Mutating a minibinder against a bacterial IrrE N-terminal-like domain-containing protein

This site posed a mixed chemical problem: hydrophobic and aromatic side chains lay on strands beside loops crowded with acids. A binder had to cover the greasy surface while accommodating the charges around it. Every structure and outcome here was computed, and none was measured.

Target sequence: MTVKTVKKVDTQYATSMSRIEYYLHCRFRVPVIYGEGEESGLYHDNHQISSEDFITINSKQDKESQLHALLHEAGHVILREDGEIHRARFPKVDHNRPTVGHRVDTLREEVMAWELGKSMAKDLHIEIHAEKWHNQRSRALMKYIKWASDPKEYKA

The 72-residue starting binder: MTPLEQAKRIARRLRAEGYRVYPDGPDADDNSDDAQARFIDRAHRAYEERHGPDEVDPEEFERYLKRFLRRR

Co-folded model of the target and the binder:
């Protein structure tokens, strides 16, 4: 394959990420900030998504991984569209202490955010390579499973 | 002073006041000055995107930052 073929693939990912950014801007007013050396995430202060909230995407990963991360964070935004529903689903997710309830609700939100991210890709006509999606999701969820099962709340 | 070094100074002051980066699971809060400085830099870019590049009131920006931090 040629240099033009590689450039076309990168353009497709960039186009897809722009579609997600446009959707998030139009519906929620939530910006996406790309930067090196930071884990991807959604920054918020309530169950209800706010126009002051924002997403960060770690730009030190390849474009496909950035697209998947963005879809996942967009899933969190969608889950928080109705704050009353979000609070009922995940009542302990925003607690300051890593209690069992907080860990379980955090893990549950992560799982649902990946599911809604995949649904968003379908709704926006964004192609996903199934095996690469599943691998990235699995690695991300395993971090939360290990964290949630860790008894480190007992400190020395 | 670089923008990141400036963000580190803000991060250290906010941490001395008891504010911490919003924890969101296993990697959300590494408690380092560098991690908080990166958060502040990203939050500033989000603030500018919403409010434009005009001069930012330091007290207004600090209130914005505190929305995403937790106090111990």
């Amino acid at each position: 394959m040629t240099v033009k073929t590689v450039k076309k693939v990168d353009t497709q990912y960039a186009t897809s990420m722009s579609r997600i950014e446009y959707y998030l801007h139009c519906r929620f007013r939530v910006p996406v900030i790309y930067g090196e050396g930071e884990e991807s995430g959604l920054y918020h202060d309530n169950h209800q998504i706010s126009s002051e909230d924002f997403i960060t995407i770690n730009s030190k990963q390849d474009k496909e991984s950035q697209l998947h991360a963005l879809l996942h964070e967009a899933g969190h935004v969608i889950l928080r569209e109705d704050g009353e529903i979000h609070r009922a689903r995940f009542p302990k997710v925003d607690h300051n202490r890593p209690t069992v309830g907080h860990r379980v609700d955090t893990l549950r939100e992560e799982v649902m955010a990946w599911e809604l991210g995949k649904s968003m890709a379908k709704d926006l006509h964004i192609e996903i390579h199934a095996e690469k999606w599943h691998n990235q999701r699995s690695r991300a969820l395993m971090k939360y499973i290990k964290w949630a099962s860790d008894p480190k709340e007992y400190k020395a | 002073m670089t923008p990141l070094e400036q963000a580190k100074r803000i991060a250290r002051r906010l941490r001395a006041e008891g504010y911490r980066v919003y924890p969101d699971g296993p990697d959300a809060d590494d408690n380092s000055d560098d991690a908080q400085a990166r958060f502040i830099d990203r939050a500033h870019r989000a603030y500018e995107e919403r409010h434009g590049p005009d001069e930012v009131d330091p007290e207004e920006f600090e209130r914005y930052l505190k929305r995403f931090l937790r106090r111990r």

Each trial was compared with the parent sequence, the best design up to that point. Mutated residues always belong to the binder.

Trial 1 put arginine in place of Phe39, glutamine in place of Arg42 and tyrosine in place of Phe68. Predicted binding fell sharply, with no reliable pose. Both phenylalanines had packed against target Tyr43, and Arg42 had lain across target Ile33, Gly35 and Thr56, so much of the interface changed at once.

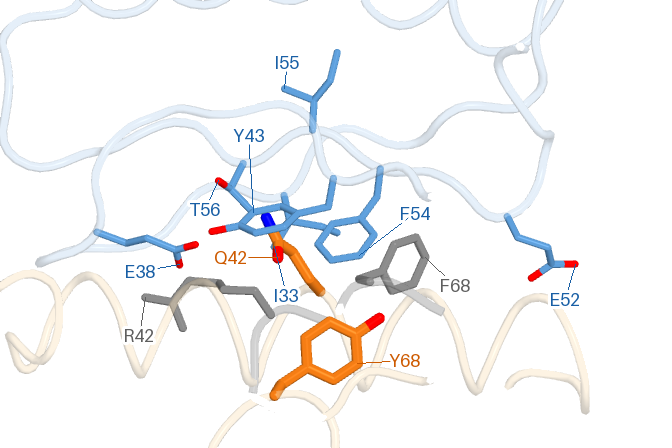
Gln42 and Tyr68 overlaid on the parent pose near target Ile33, Tyr43 and Phe54, with old side chains gray, new ones orange and target residues blue. In every panel, a dashed line is a polar contact in that particular model; the text follows the consensus of the predictions, so the two can differ.

With asparagine in place of Asp27 and glutamate in place of Arg50, trial 2 probably sank far below the parent in affinity, and its placement was uncertain. Asparagine removed a like charge near target Glu39. Glutamate, however, could not replace Arg50's hydrogen bonds to the backbone of target Ser51 and Asp53, and may have been repelled by that acidic loop.

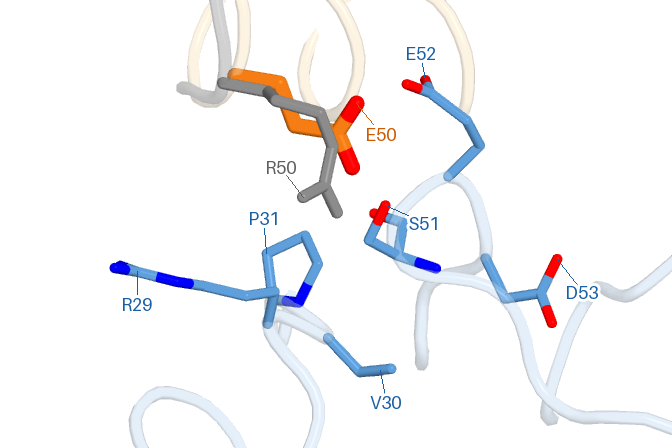
Glu50 overlaid on the parent pose near target Ser51, Glu52 and Asp53.

Leucine in place of Asp24 and methionine in place of Ala46, in trial 3, greatly reduced predicted affinity. Asp24 had only grazed the target, while Ala46 in helix 2 sat against target Ile33 and Phe54. Crowding there was plausible, though no dependable pose emerged to confirm it.

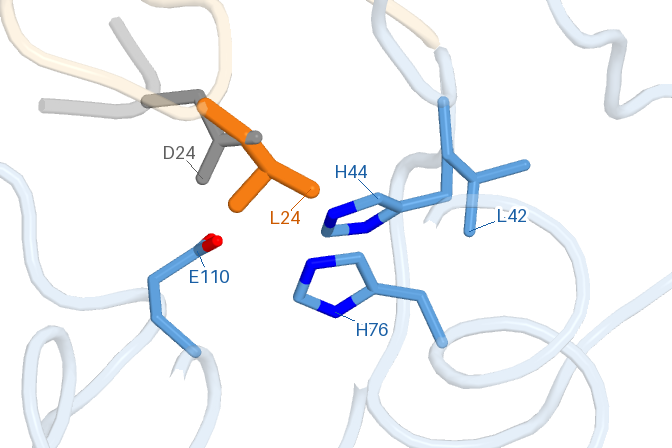
Leu24 with target Leu42, His44 and His76.

Trial 4, with isoleucine in place of Ala46, tyrosine in place of Arg67 and histidine in place of Arg70, was modelled as a much worse binder, without a clear pose. It again enlarged position 46 and gave up Arg67's salt bridge to target Asp45. Arg70 had been peripheral.

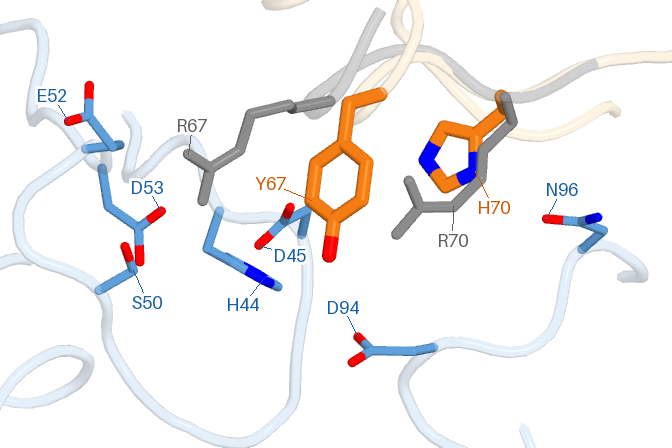
Tyr67 and His70 overlaid on the parent pose near target Asp45, Glu52 and Asn96.

Trial 5 used isoleucine in place of Pro26 and asparagine in place of Phe68, which badly impaired predicted binding and left the docking unresolved. Pro26 had nestled against target Lys143, Tyr144 and Trp147, and Phe68 against Tyr43, His44 and Phe54. A small amide was probably poor cover for those rings.

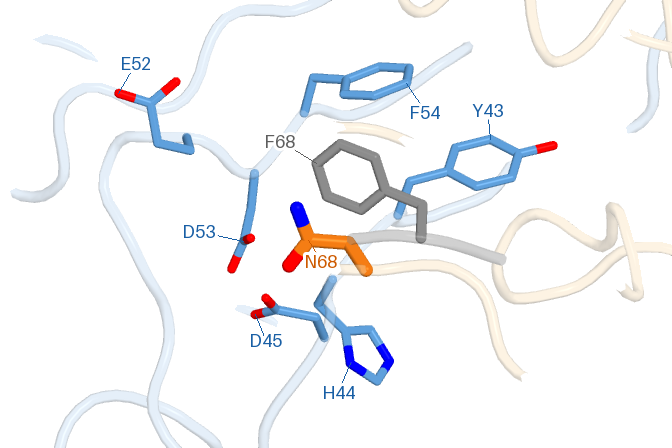
Asn68 overlaid on the parent pose near target Tyr43, His44 and Phe54.

In trial 6, asparagine in place of Arg42 and leucine in place of Tyr64 seemed to hurt modelled binding severely. The binder shifted. Asn42 hydrogen-bonded to target Glu38 and still touched Thr56, but lost Ile33, Gly35 and the bond to Glu36's backbone. Leu64 hardly reached target Glu52, which the tyrosine had both packed against and bonded to.

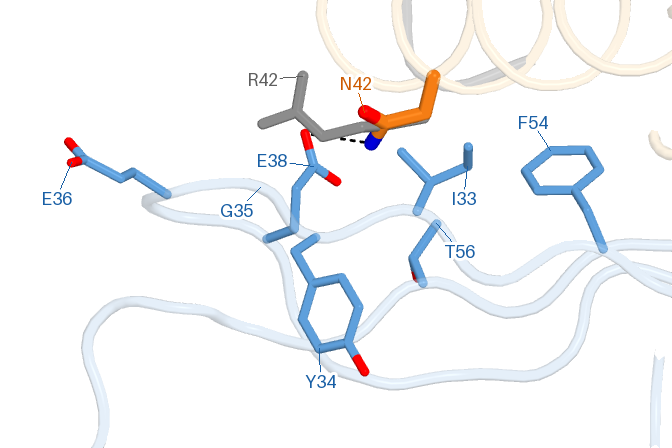
Asn42 with target Ile33, Glu38 and Thr56.

With aspartate in place of Gly25 and leucine in place of Arg38, trial 7's expected affinity dropped steeply, and no convincing pose remained. The old contacts were modest, with Gly25 brushing target Tyr144 and Trp147 and Arg38 resting on Gly37, and did little to explain the drop.

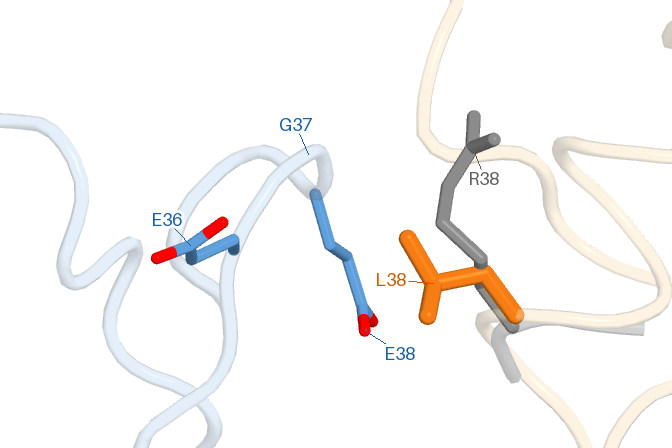
Leu38 overlaid on the parent pose near target Glu36, Gly37 and Glu38.

Phenylalanine in place of Asp24 and aspartate in place of Gly25, in trial 8, cut predicted affinity heavily. Both original residues had only skimmed target Tyr144, and the variant could not be placed reliably. Perhaps this loop needed glycine's backbone freedom.

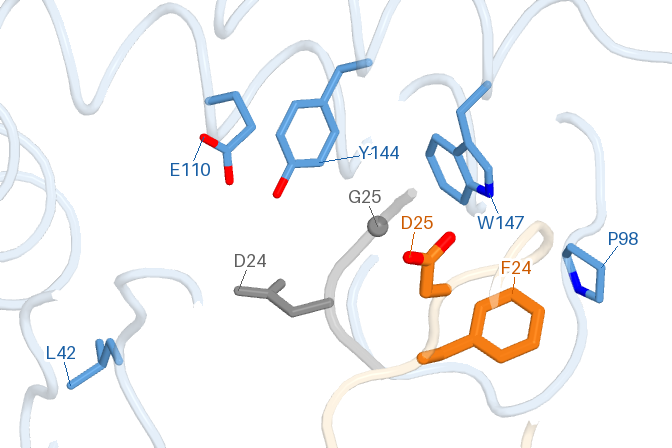
Phe24 and Asp25 overlaid on the parent pose near target Tyr144 and Trp147.

Trial 9 combined leucine in place of Arg38, tyrosine in place of Ala46 and methionine in place of Phe68, giving a far worse predicted binder with no settled pose. A bulky ring replaced a methyl group beside target Phe54, while a flexible chain replaced another of that residue's packing partners. Either could have spoiled the fit.

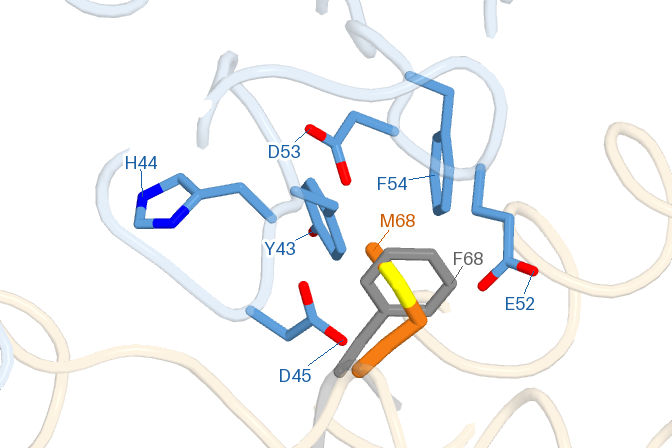
Met68 with target Tyr43, His44 and Phe54.

Trial 10 had lysine in place of Arg50, phenylalanine in place of Tyr64 and methionine in place of Leu69, and it improved predicted binding. Phe64, in helix 3, gave up a hydrogen bond to target Glu52's backbone but packed on both Glu52 and Phe54. Lys50 kept its charge with lighter contact, and Met69 had no consistent partner. Elsewhere, binder Arg67 gained a salt bridge to target Asp53, Val21 met Tyr43, and Arg42 packed on Glu38. Extra aromatic packing may have helped, though no mutation was isolated. All three were carried forward.

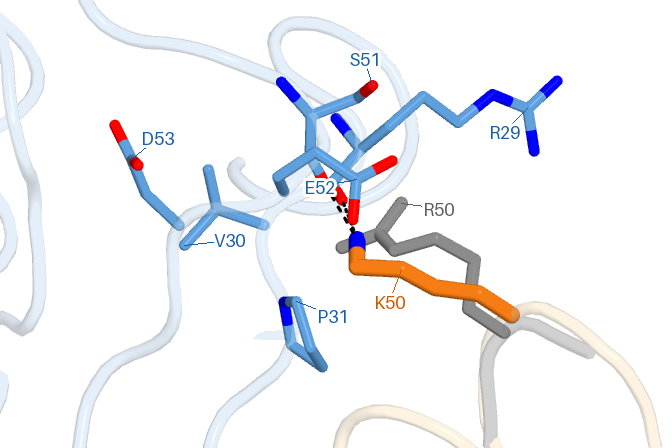
Lys50 with target Pro31, Ser51, Glu52 and Asp53.

In trial 11, glutamate in place of Arg45, alanine in place of Glu49 and histidine in place of Phe68 seemed to hurt computed binding. All three kept their packing partners, and His68 added a hydrogen bond to target Glu52's backbone. But Glu45 lost the bond to target Tyr34's backbone, and binder Arg42 lost contacts with Gly35 and Glu38, suggesting a looser hold on that edge.

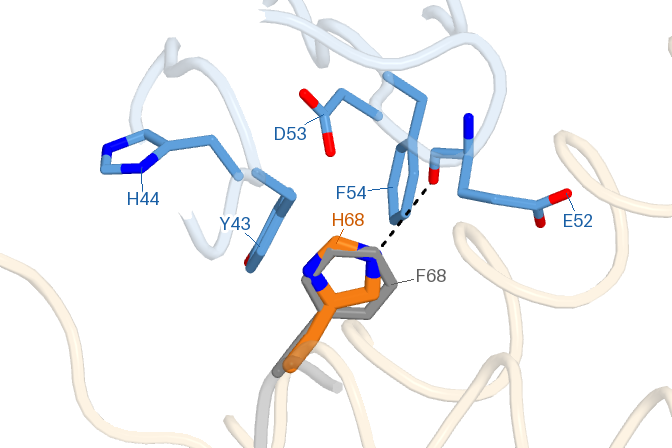
His68 with target Tyr43, His44, Glu52 and Phe54.

Trial 12 put leucine in place of Asp24, tyrosine in place of Asp27 and glutamate in place of Arg42. Affinity probably fell well below the parent's, and the pose was indeterminate. The aspartates had made only glancing contact, but Arg42 had formed a salt bridge with target Glu38, which glutamate would likely repel.

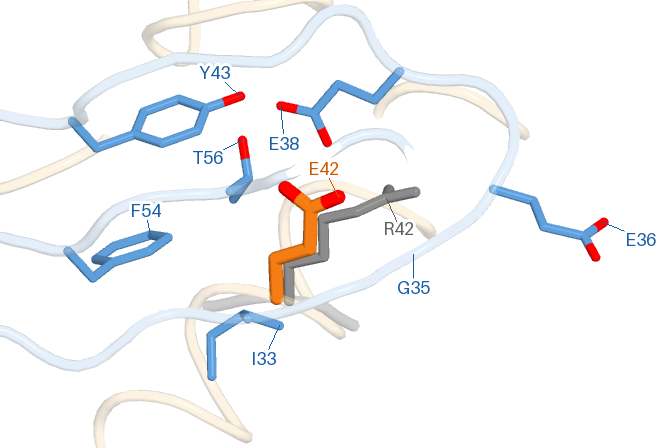
Glu42 overlaid on the parent pose near target Ile33, Glu36 and Glu38.

Valine in place of Arg45, tyrosine in place of Ala46 and histidine in place of Lys50, in trial 13, strongly reduced predicted affinity and gave no trustworthy pose. Valine's side chain could not hydrogen-bond to target Tyr34, and tyrosine again brought bulk against Ile33 and Phe54.

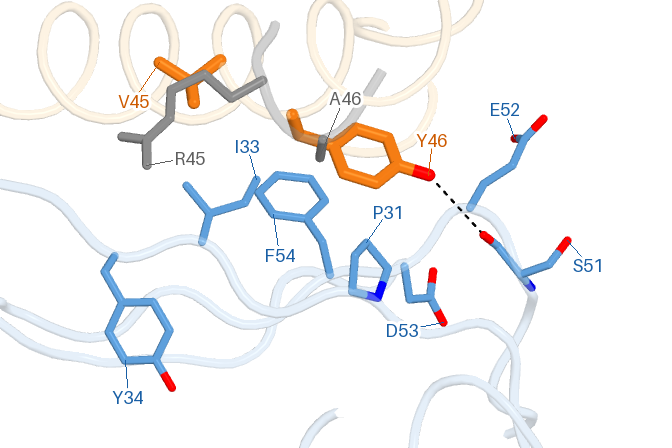
Val45 and Tyr46 with target Ile33, Tyr34 and Phe54.

Trial 14, with arginine in place of Glu49 and alanine in place of Phe68, was predicted to bind far worse, with no firm placement. Glu49 had rested on target Pro31. Removing the Phe68 ring presumably left a gap beside target Tyr43, His44 and Phe54, though the charge reversal could also have contributed.

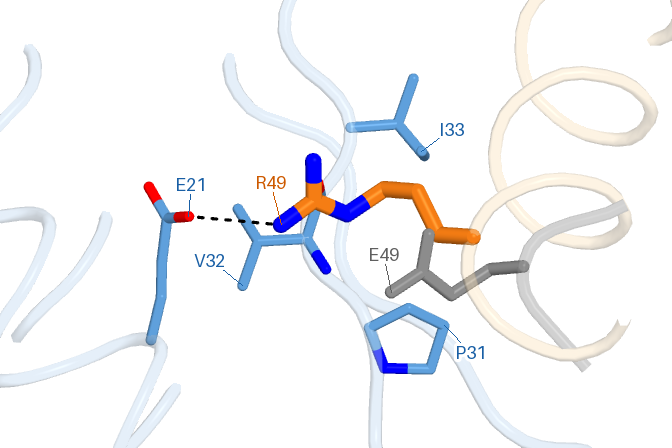
Arg49 with target Glu21, Pro31 and Ile33.

Trial 15 used arginine in place of Pro23 and histidine in place of Arg42, which improved modelled binding. Loop residue Pro23 had lacked a steady partner, whereas Arg23 formed a salt bridge with target Glu38. His42 lost the arginine's salt bridge and backbone bonds, but retained its packing on Ile33, Gly35, Glu38 and Thr56 and hydrogen-bonded to Glu38. The pair apparently divided the old arginine's work. Binder Asp24 also gained a hydrogen bond to target His102, and Asp27 packed on Glu39. Both mutations joined the parent sequence.

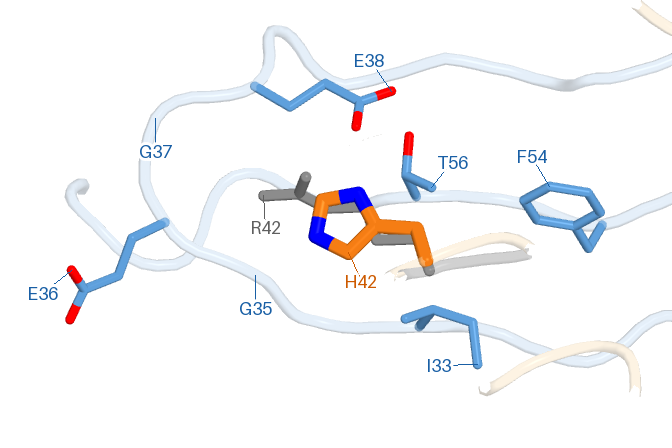
His42 with target Ile33, Gly35, Glu38 and Thr56.

In trial 16, aspartate in place of Arg38, alanine in place of Glu49 and alanine in place of Glu60 seemed neutral for predicted binding, and the parent stayed. Asp38 kept target Gly37 but lost Glu38, Ala49 still touched Pro31, and position 60 remained without a steady contact. Binder Asp24's bond to target His102 disappeared, so it was apparently dispensable.

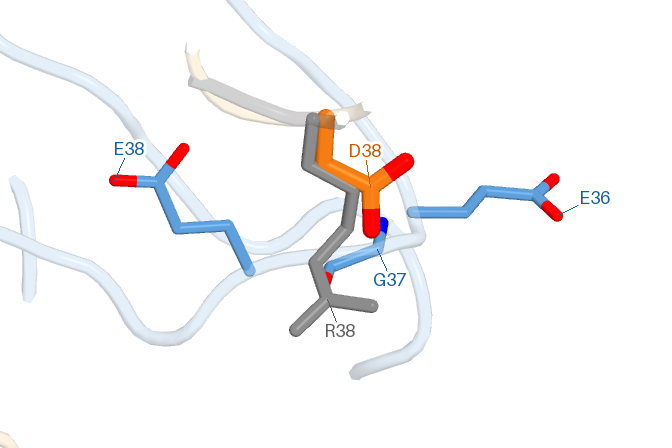
Asp38 with target Glu36, Gly37 and Glu38.

With valine in place of Ala43, glutamate in place of Lys50 and threonine in place of Arg67, trial 17's expected affinity plunged, and no credible pose emerged. In this parent, Lys50 bonded to the backbone of target Ser51 and Asp53, and Arg67 bridged to Asp45 and Asp53. Losing both cations probably cost that grip, and valine may have crowded Ala43's partner, target Phe54.

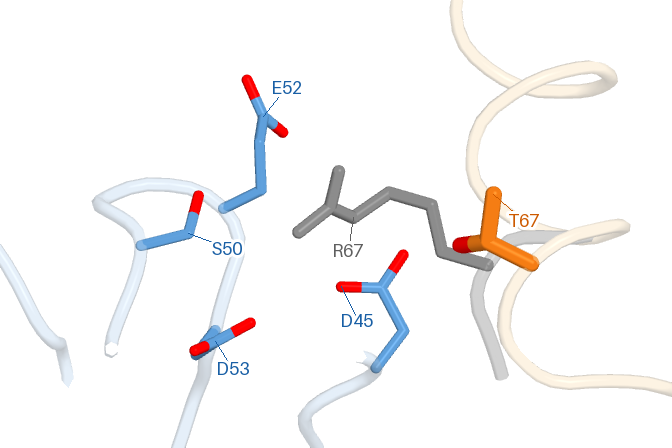
Thr67 overlaid on the parent pose near target Asp45, Glu52 and Asp53.

Leucine in place of Phe39 and glutamate in place of Phe68, in trial 18, drastically reduced predicted affinity and left the pose in doubt. Both rings against target Tyr43 were gone, and an acid probably suited neither the aromatic patch nor nearby Asp45 and Asp53.

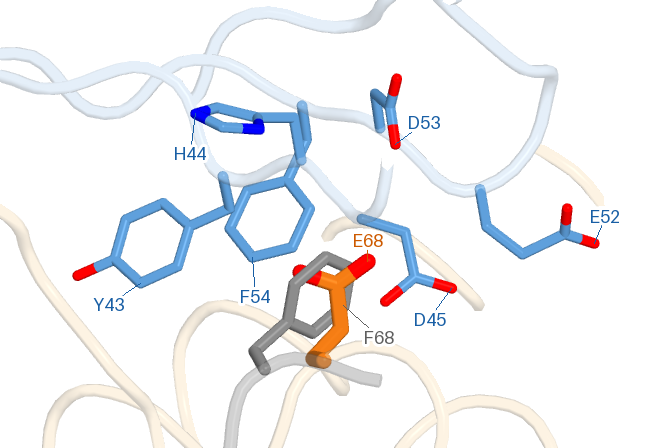
Glu68 with target Tyr43, Asp45, Asp53 and Phe54.

The best design came from trial 15, carrying Arg23, His42, Lys50, Phe64 and Met69. It had a confidently modelled interface and was predicted to bind far better than the start.

Final sequence: MTPLEQAKRIARRLRAEGYRVYRDGPDADDNSDDAQARFIDHAHRAYEEKHGPDEVDPEEFERFLKRFMRRR

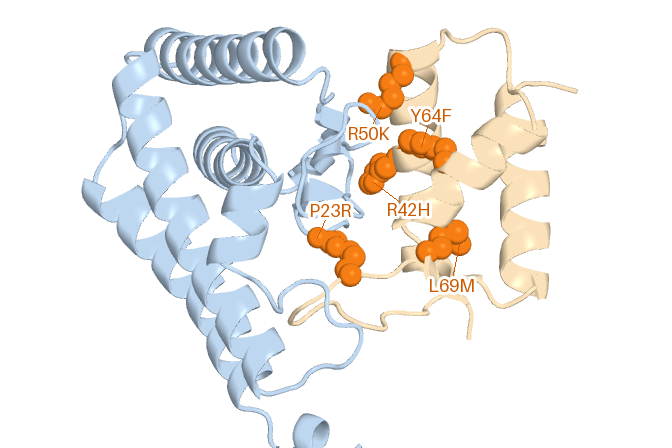
The final complex, with the target pale blue, the binder pale orange and side chains changed from the start as orange spheres.

Since mutations always came in groups, the preferences at single positions were inferences. The predictions favored phenylalanines at binder positions 39, 64 and 68 to cover target Tyr43, His44 and Phe54, with small alanines at 43 and 46 where helix 2 lay against Phe54 and Ile33. Gly25 and Pro26 fitted against target Trp147. Around the acidic loops, they favored Arg23 and His42 facing target Glu38, Lys50 by the backbone of Ser51 and Asp53, and Arg67 bridging Asp45 and Asp53, while Arg45 bonded to Tyr34's backbone. Positions 38, 49 and 60 tolerated at least one set of replacements. The predictions argued against bulk at 46, acids at 42 or 50, and replacing Phe68 or Arg67.